The target is DNA polymerase III subunit chi from Acidihalobacter.

Target sequence: MNEATATRVDFYLLPTAEPLARLQFACKLADKALASGRRLHVLTGDRSECEMLGRLLWTYGDISFRPHAITDAGNTDYPITLGCTADSLTGGSALLNLAPDVPDHYALFDQIAEIVDENPDIKIRGREHYRLYRSYGCDLQHHALGQTS

Starting minibinder sequence: MSSLPQKISKIVHKYANNSKLQTKELKKLVKKLANLSPEEFQQVIKGISFIVGAFADEIQDPKTSKERKKLLKDKAKQLQKLVKQYAKKQKELQ

In silico complex, binder last:
């Protein structure tokens, strides 16, 4: 009998293809992590995306101050860390994966968040990630956000 | 406390990941779908569409066995049938 706890993976399905929607939603997930006292590492696809998210964490939404550090290793006192290098992941309670691939060390995290929107390339990657996490035996769930008029 | 769309998400994933074509998870879905608001129903069909899209991708993969392709096609058909049934019912309740 196996009682191993599987990594939980949550797919957030955004109803839009607008350019910053995924990064803006990442800020909302960071807010959730801050409110709950959990640490969150955000893995982005490249340095440009990482820097853009860093700027949004200062400026976007009702919470204008979100303590964070940009570090691929995640080795800081900050509750939110951002990086763009999958090889440096050291684990933690939560990962937000914005990168094009599922990191090899996904299982070091208790929870992974994936954000899929209406951009065709993002949808295709999201479905590929879903298949991969499913083949890994992860505990999968989705959250489809409401359609605006 | 889990919202009704979140409860449905868990059942759909359990159904999708099962190695057999099971009807008891479909019966649980029927019961919960009946209580959805129109907005919640739209969220549920978006989530089901995502999963059916993942089935379609796997069906097109040349490494996928003929038996697996048939199972996924049957699962997709059953999910789509439930969505159609409840879309019709939701329209009648308006």
């Amino acid at each position: 009998m196996n009682e191993a706890t599987a990594t939980r993976v949550d797919f957030y399905l955004l109803p839009t293809a607008e350019p910053l929607a995924r990064l803006q939603f990442a800020c909302k997930l960071a807010d959730k992590a801050l409110a709950s006292g959990r640490r969150l590492h955000v893995l982005t696809g490249d340095r440009s995306e990482c820097e853009m998210l860093g700027r949004l964490l200062w400026t976007y939404g009702d919470i204008s101050f979100r303590p964070h550090a940009i570090t691929d290793a995640g080795n800081t006192d900050y509750p939110i860390t951002l990086g763009c290098t999958a090889d440096s992941l050291t684990g933690g309670s939560a990962l937000l994966n914005l990168a094009p691939d599922v990191p090899d060390h996904y299982a070091l995290f208790d929870q992974i968040a994936e954000i899929v929107d209406e951009n065709p390339d993002i949808k295709i990657r999201g479905r590929e990630h879903y298949r991969l996490y499913r083949s890994y035996g992860c505990d999968l769930q989705h959250h489809a956000l409401g359609q605006t008029s | 406390m889990s919202s009704l769309p979140q409860k449905i998400s868990k059942i759909v994933h359990k159904y999708a990941n099962n190695s057999k074509l099971q009807t008891k998870e479909l019966k649980k879905l029927v019961k919960k779908l009946a209580n959805l608001s129109p907005e919640e129903f739209q969220q549920v069909i978006k989530g089901i569409s995502f999963i059916v899209g993942a089935f379609a991708d796997e069906i097109q993969d040349p490494k996928t066995s003929k038996e697996r392709k048939k199972l996924l096609k049957d699962k997709a058909k059953q999910l789509q049938k439930l969505v159609k049934q409840y879309a019709k019912k939701q329209k009648e309740l308006q």

Every structure and binding effect described here is a computed prediction, not a measurement.

Round 1 makes the substitutions S9Q and G53W. Binder Ser9, in helix 1, hydrogen-bonds to the backbone and side chain of target His142, while Gly53, in helix 3, only grazes target Arg127. The variant scores far below the starting design and cannot be placed reliably on the target. Both residues grow, so crowding at either site is a plausible cause.

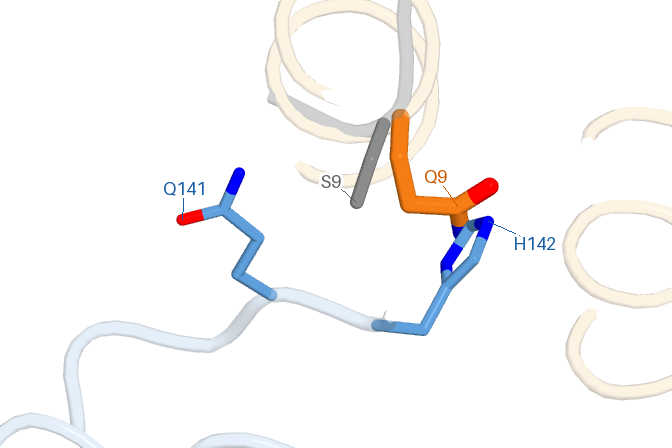
S9Q near target Gln141 and His142, overlaid on the earlier pose, with the old side chain gray, the new one orange and the target blue. Here and below, any dashes link polar atoms that lie close in one sampled model; the description keeps to bonds found in a majority of the models.

Round 2 pairs S9V, at the same serine, with D61S, at a binder loop aspartate that forms a salt bridge with target Arg131. The pair is computed to be unfavorable. Val9 still rests against target His142 but loses the hydrogen bonds, and Ser61 makes no lasting contact. Either polar loss could be responsible, even though binder Asp57 picks up a bridge to Arg131.

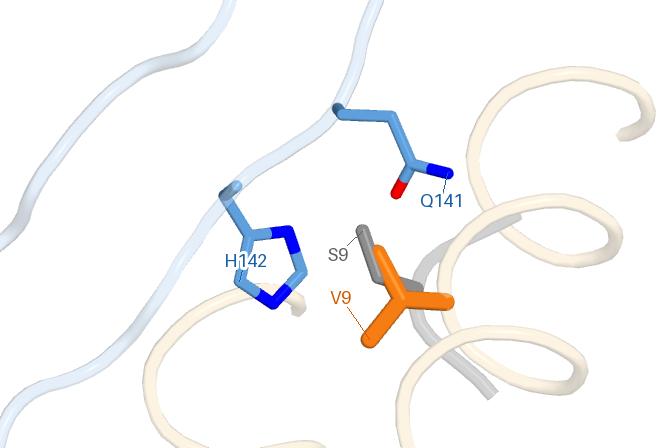
S9V beside target Gln141 and His142.

Round 3 tests Q43M alone, where the binder's helix 3 glutamine lies against target Ala144. It scores below the starting design. Methionine touches the same alanine, so the contacts do not explain the drop.

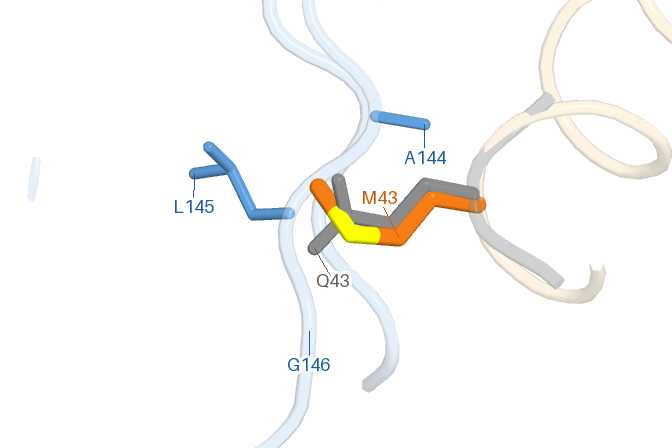
Q43M with target Ala144, Leu145 and Gly146.

In round 4, G53N replaces the glycine near target Arg127, and E58K replaces a helix 3 glutamate that leans on target Arg131 and forms a salt bridge with Arg134. The result is computed to be strongly unfavorable, with no dependable model of the complex. A lysine facing two arginines is probably repelled, although lack of room at position 53 may also matter.

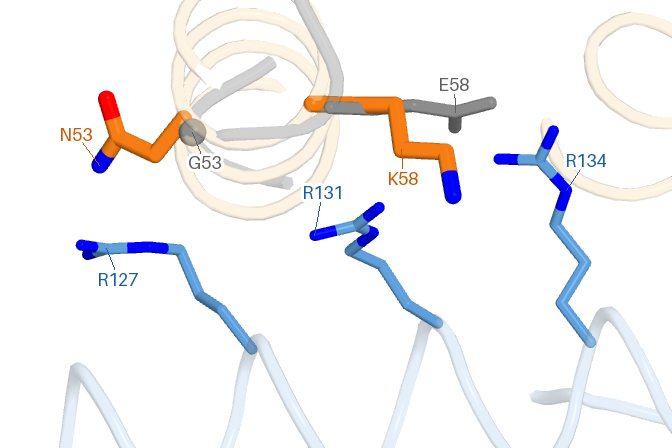
E58K and G53N overlaid on the earlier pose, with target Arg127, Arg131 and Arg134.

Round 5 combines H13D and P62F. Binder His13, in helix 1, hydrogen-bonds to target Tyr130 and His142 and lies against Tyr130, Leu140 and Gln141; the binder's loop residue Pro62 has no regular partner. This variant scores above the start and becomes the best design so far. Asp13 hydrogen-bonds to target Gln141 and to both the side chain and backbone of His142, while binder Val12 settles against His142 and binder Asn17 bonds to Tyr130. Phe62 makes no lasting contact, so the aspartate is the likelier contributor, though the two are not tested apart.

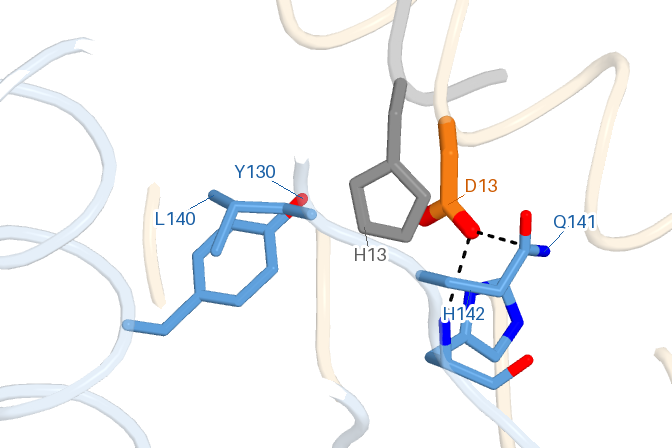
H13D among target Tyr130, Leu140, Gln141 and His142.

Round 6 applies D13L to that aspartate, the partner of target Gln141 and His142. The substitution scores far below the best design so far. The leucine lies against target Tyr130, Leu140 and Gln141, much as histidine did, but makes none of the hydrogen bonds. Hydrophobic contact appears to be a poor replacement for polar pairing here.

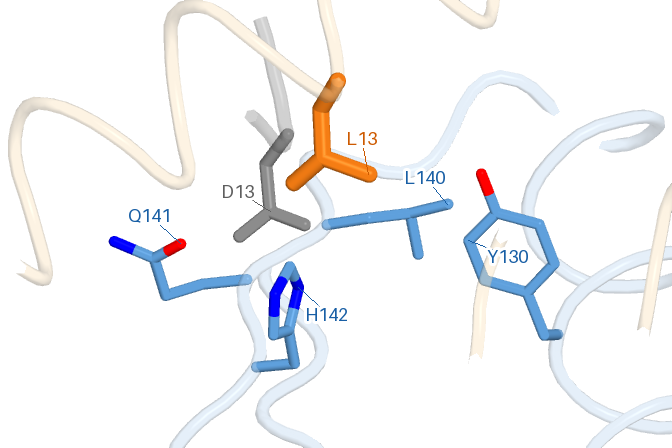
D13L with target Tyr130, Leu140, Gln141 and His142.

Round 7 brings E39D and D61N. Binder Glu39, in helix 3, has no consistent contact with the target, whereas Asp61 pairs with target Arg131. Together they are computed to be highly unfavorable, and the binder's placement becomes uncertain. Asparagine keeps the shape of aspartate without its charge, which suggests the salt bridge matters, but Asp39 could also weaken its helix.

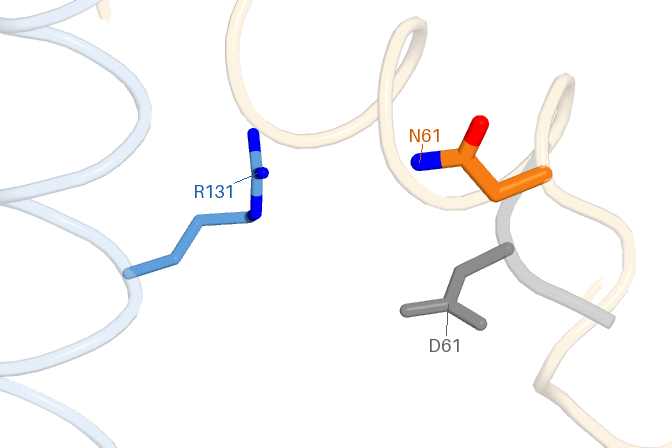
D61N and target Arg131.

The single substitution in round 8 is K46R, at a helix 3 lysine that now only brushes target Leu13 and Glu118. It is computed to be favorable and is carried forward. Arg46 lies against target Pro15 and hydrogen-bonds to the backbone of Leu145. Its longer reach and broad guanidinium group probably let it engage these loops, outweighing the loss of the bond between binder Asp13 and target Gln141.

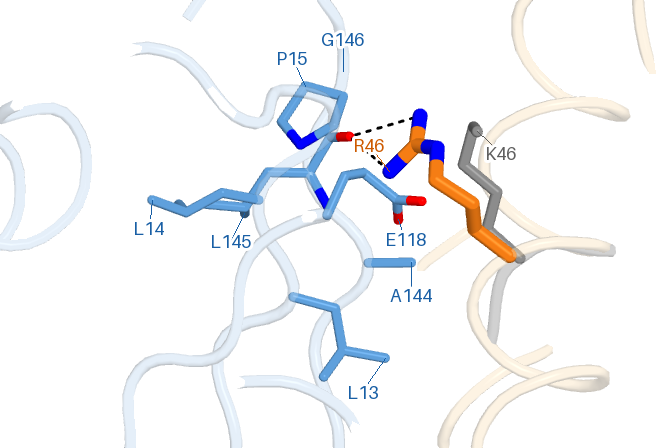
K46R with target Leu13, Pro15, Glu118 and Leu145.

Round 9 tries V12L and R68E. Binder Val12 touches target His142, and Arg68, in helix 4, sits close to the similarly charged target Arg134. The variant scores about level with the best design so far, and neither substitution is kept. Leu12 maintains the His142 contact and Glu68 forms a salt bridge with Arg134. The contacts leave it unclear why this better charge match brings no gain.

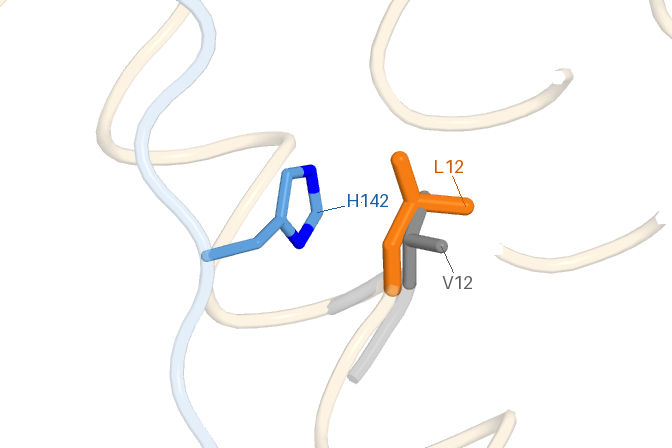
V12L next to target His142.

Round 10 repeats R68E near target Arg134, this time with D13R at the aspartate bonded to target His142. The combination scores far below the best design so far and yields no trustworthy pose. Since R68E is tolerated in round 9, suspicion falls on Arg13, which puts a long, positive side chain in place of a short, negative one.

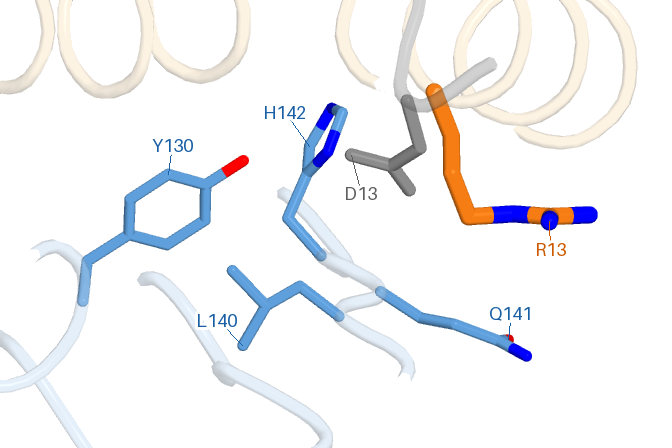
D13R near target Tyr130, Leu140, Gln141 and His142.

Round 11 introduces K10R and F50L. Binder Lys10 has no stable contact at this stage, while Phe50, in helix 3, nestles among target Phe11, Leu13, Val116, Gly126, Arg127 and Tyr130. The pair is computed to be very unfavorable, leaving the binding mode unresolved. Leucine probably fills this largely hydrophobic pocket less well than the aromatic ring, though its effect is not isolated.

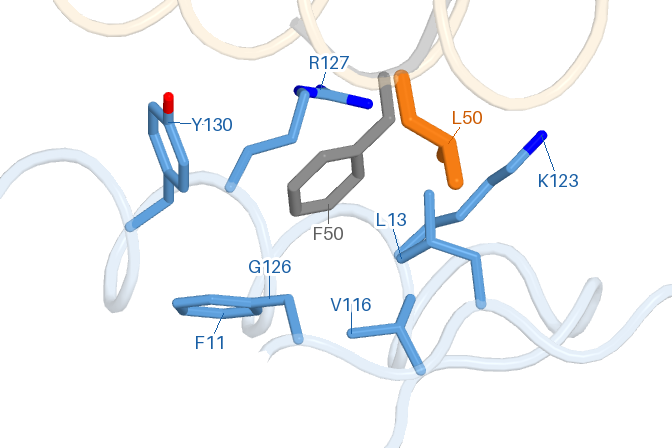
F50L overlaid on the earlier pose, among target Phe11, Leu13, Val116 and Tyr130.

In round 12, E58Q and D61S neutralize two binder acids: Glu58, which rests on target Arg131, and Asp61, which forms a salt bridge with it. The variant scores below the best design so far. Gln58 stays against the arginine, but Ser61 loses touch with it, as in round 2. Less negative charge beside this basic helix is the likely cost.

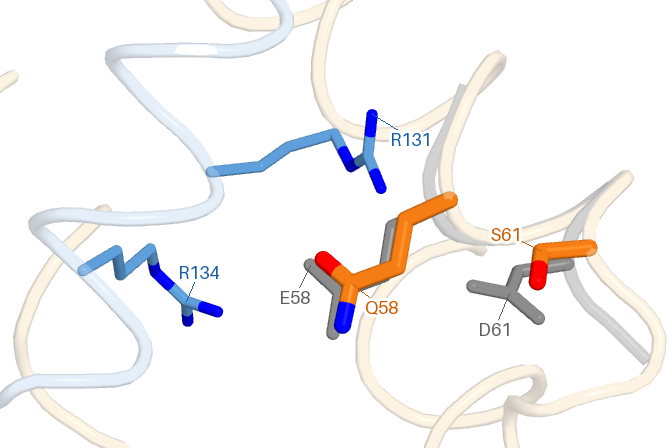
E58Q and D61S with target Arg131 and Arg134.

Round 13 makes only D57Q, at a helix 3 aspartate that lies along target Arg127 and pairs with its charge. This is computed to be strongly unfavorable, and no reliable complex emerges. The loss belongs to position 57 alone and probably reflects the missing salt bridge, although glutamine is also longer.

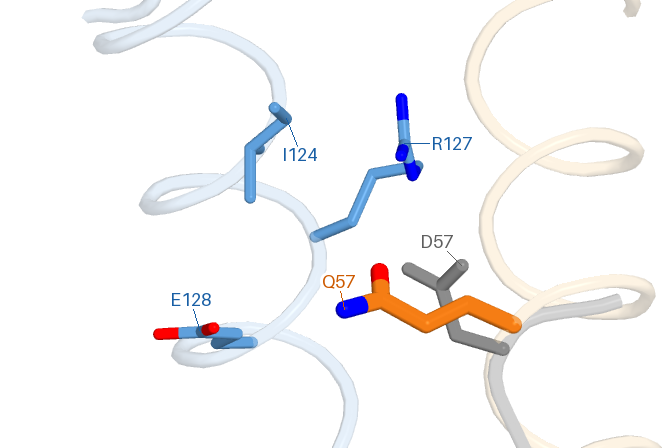
D57Q overlaid on the earlier pose, with target Ile124, Arg127 and Glu128.

Round 14 joins V12L, at the valine touching target His142, to F50D, at the phenylalanine in the target's hydrophobic pocket. The design scores far below the best so far, and its position on the target is uncertain. V12L is tolerated in round 9, so the likely cause is trading a buried ring for a small charged group that prefers water.

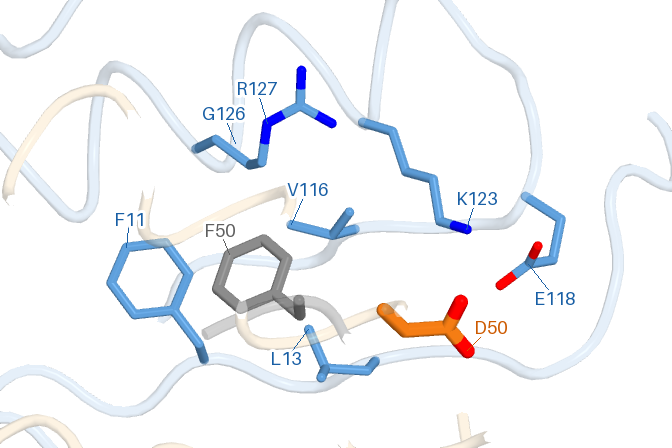
F50D overlaid on the earlier pose, near target Phe11, Leu13, Val116 and Glu118.

Round 15 tests D13N with R46L. Binder Asp13 hydrogen-bonds to target His142, and Arg46 reaches target Pro15 and the Leu145 backbone. The change is computed to be unfavorable. Asn13 bonds to the backbone of target Leu140 instead, and binder Ser9 loses its bond to His142 as well. Leu46 touches target Leu13, Pro15 and Ala144 but gives up the backbone bond. Either site could account for the decline.

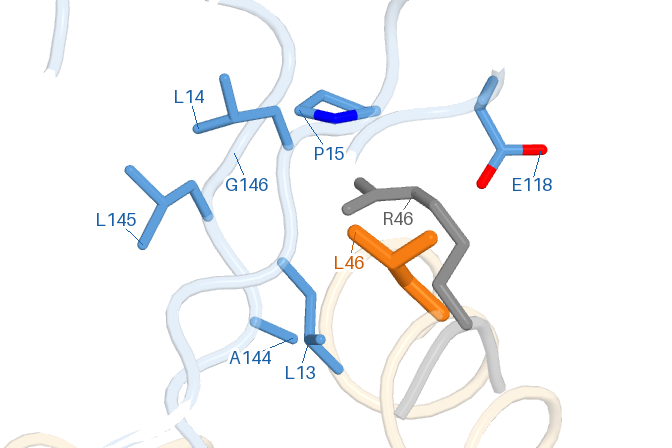
R46L with target Leu13, Pro15, Ala144 and Leu145.

Round 16 uses D13H to restore the original residue opposite target His142, and adds R68E at the arginine near target Arg134. It scores far below the best design so far. His13 hydrogen-bonds to target Tyr130 and His142, and Glu68 bridges to Arg134, but binder Val12 leaves His142 and binder Gln43 loses its bond to the target's Ala144 backbone. Read with rounds 5 and 9, this suggests that the shorter aspartate lets the rest of the interface seat better.

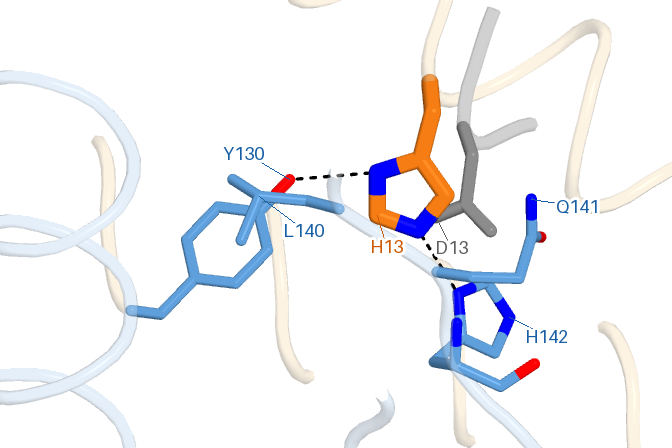
D13H among target Tyr130, Leu140, Gln141 and His142.

Round 17 makes Q6E and E58D. Binder Gln6, in helix 1, has no persistent contact by now, and Glu58 rests on target Arg131 without a salt bridge. The variant scores above the best design so far, and both substitutions are kept. Glu6 touches and hydrogen-bonds to target His143, while Asp58 forms salt bridges with target Arg131 and Arg134. The shorter acid seems better placed between the arginines, but either substitution may supply the gain.

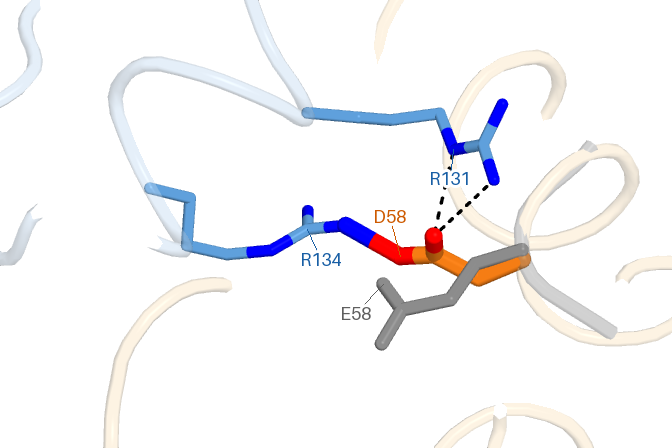
E58D with target Arg131 and Arg134.

Round 18 combines E6I, at the glutamate bonded to target His143, with A54L, at a helix 3 alanine lying against target Tyr130. The outcome is computed to be highly unfavorable. Ile6 merely skims target Gln141. Leu54 contacts target Arg127, Tyr130 and Arg131, while binder Ile51 loses its hold on Tyr130. The missing hydrogen bond, added bulk between the helices, or both may be to blame.

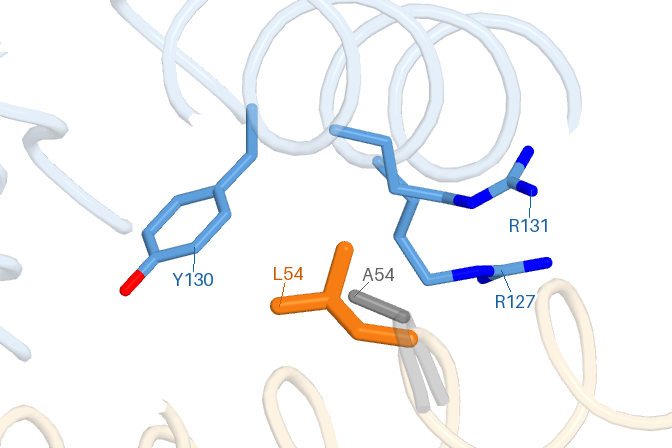
A54L beside target Arg127, Tyr130 and Arg131.

The best design overall comes from round 17 and carries Q6E, H13D, K46R, E58D and P62F. It scores far above the start, and its interface is predicted with confidence.

Final sequence: MSSLPEKISKIVDKYANNSKLQTKELKKLVKKLANLSPEEFQQVIRGISFIVGAFADDIQDFKTSKERKKLLKDKAKQLQKLVKQYAKKQKELQ

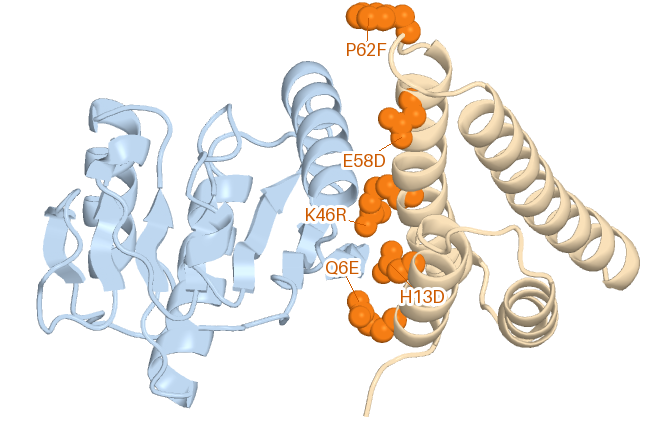
The whole final complex, with the target pale blue, the binder pale orange and the side chains that differ from the start as orange spheres.

The predictions favor a binder with an aromatic anchor next to a row of acids. Phe50 fills the pocket around target Phe11, Leu13, Val116 and Tyr130, and aspartates at binder positions 57, 58 and 61 meet target Arg127, Arg131 and Arg134. Along the target strand from Gln141 to His143, they favor hydrogen-bonding side chains: aspartate at 13, serine at 9 and possibly glutamate at 6. Arginine at 46 and glutamine at 43 suit the target backbone around Ala144 and Leu145.

The clearest things to avoid, each predicted to be costly on its own, are leucine at 13, methionine at 43 and glutamine at 57. Paired substitutions also argue against replacing Phe50 with a smaller or charged residue, removing the negative charge at 58 or 61, and adding bulk at 9, 13, 53 or 54.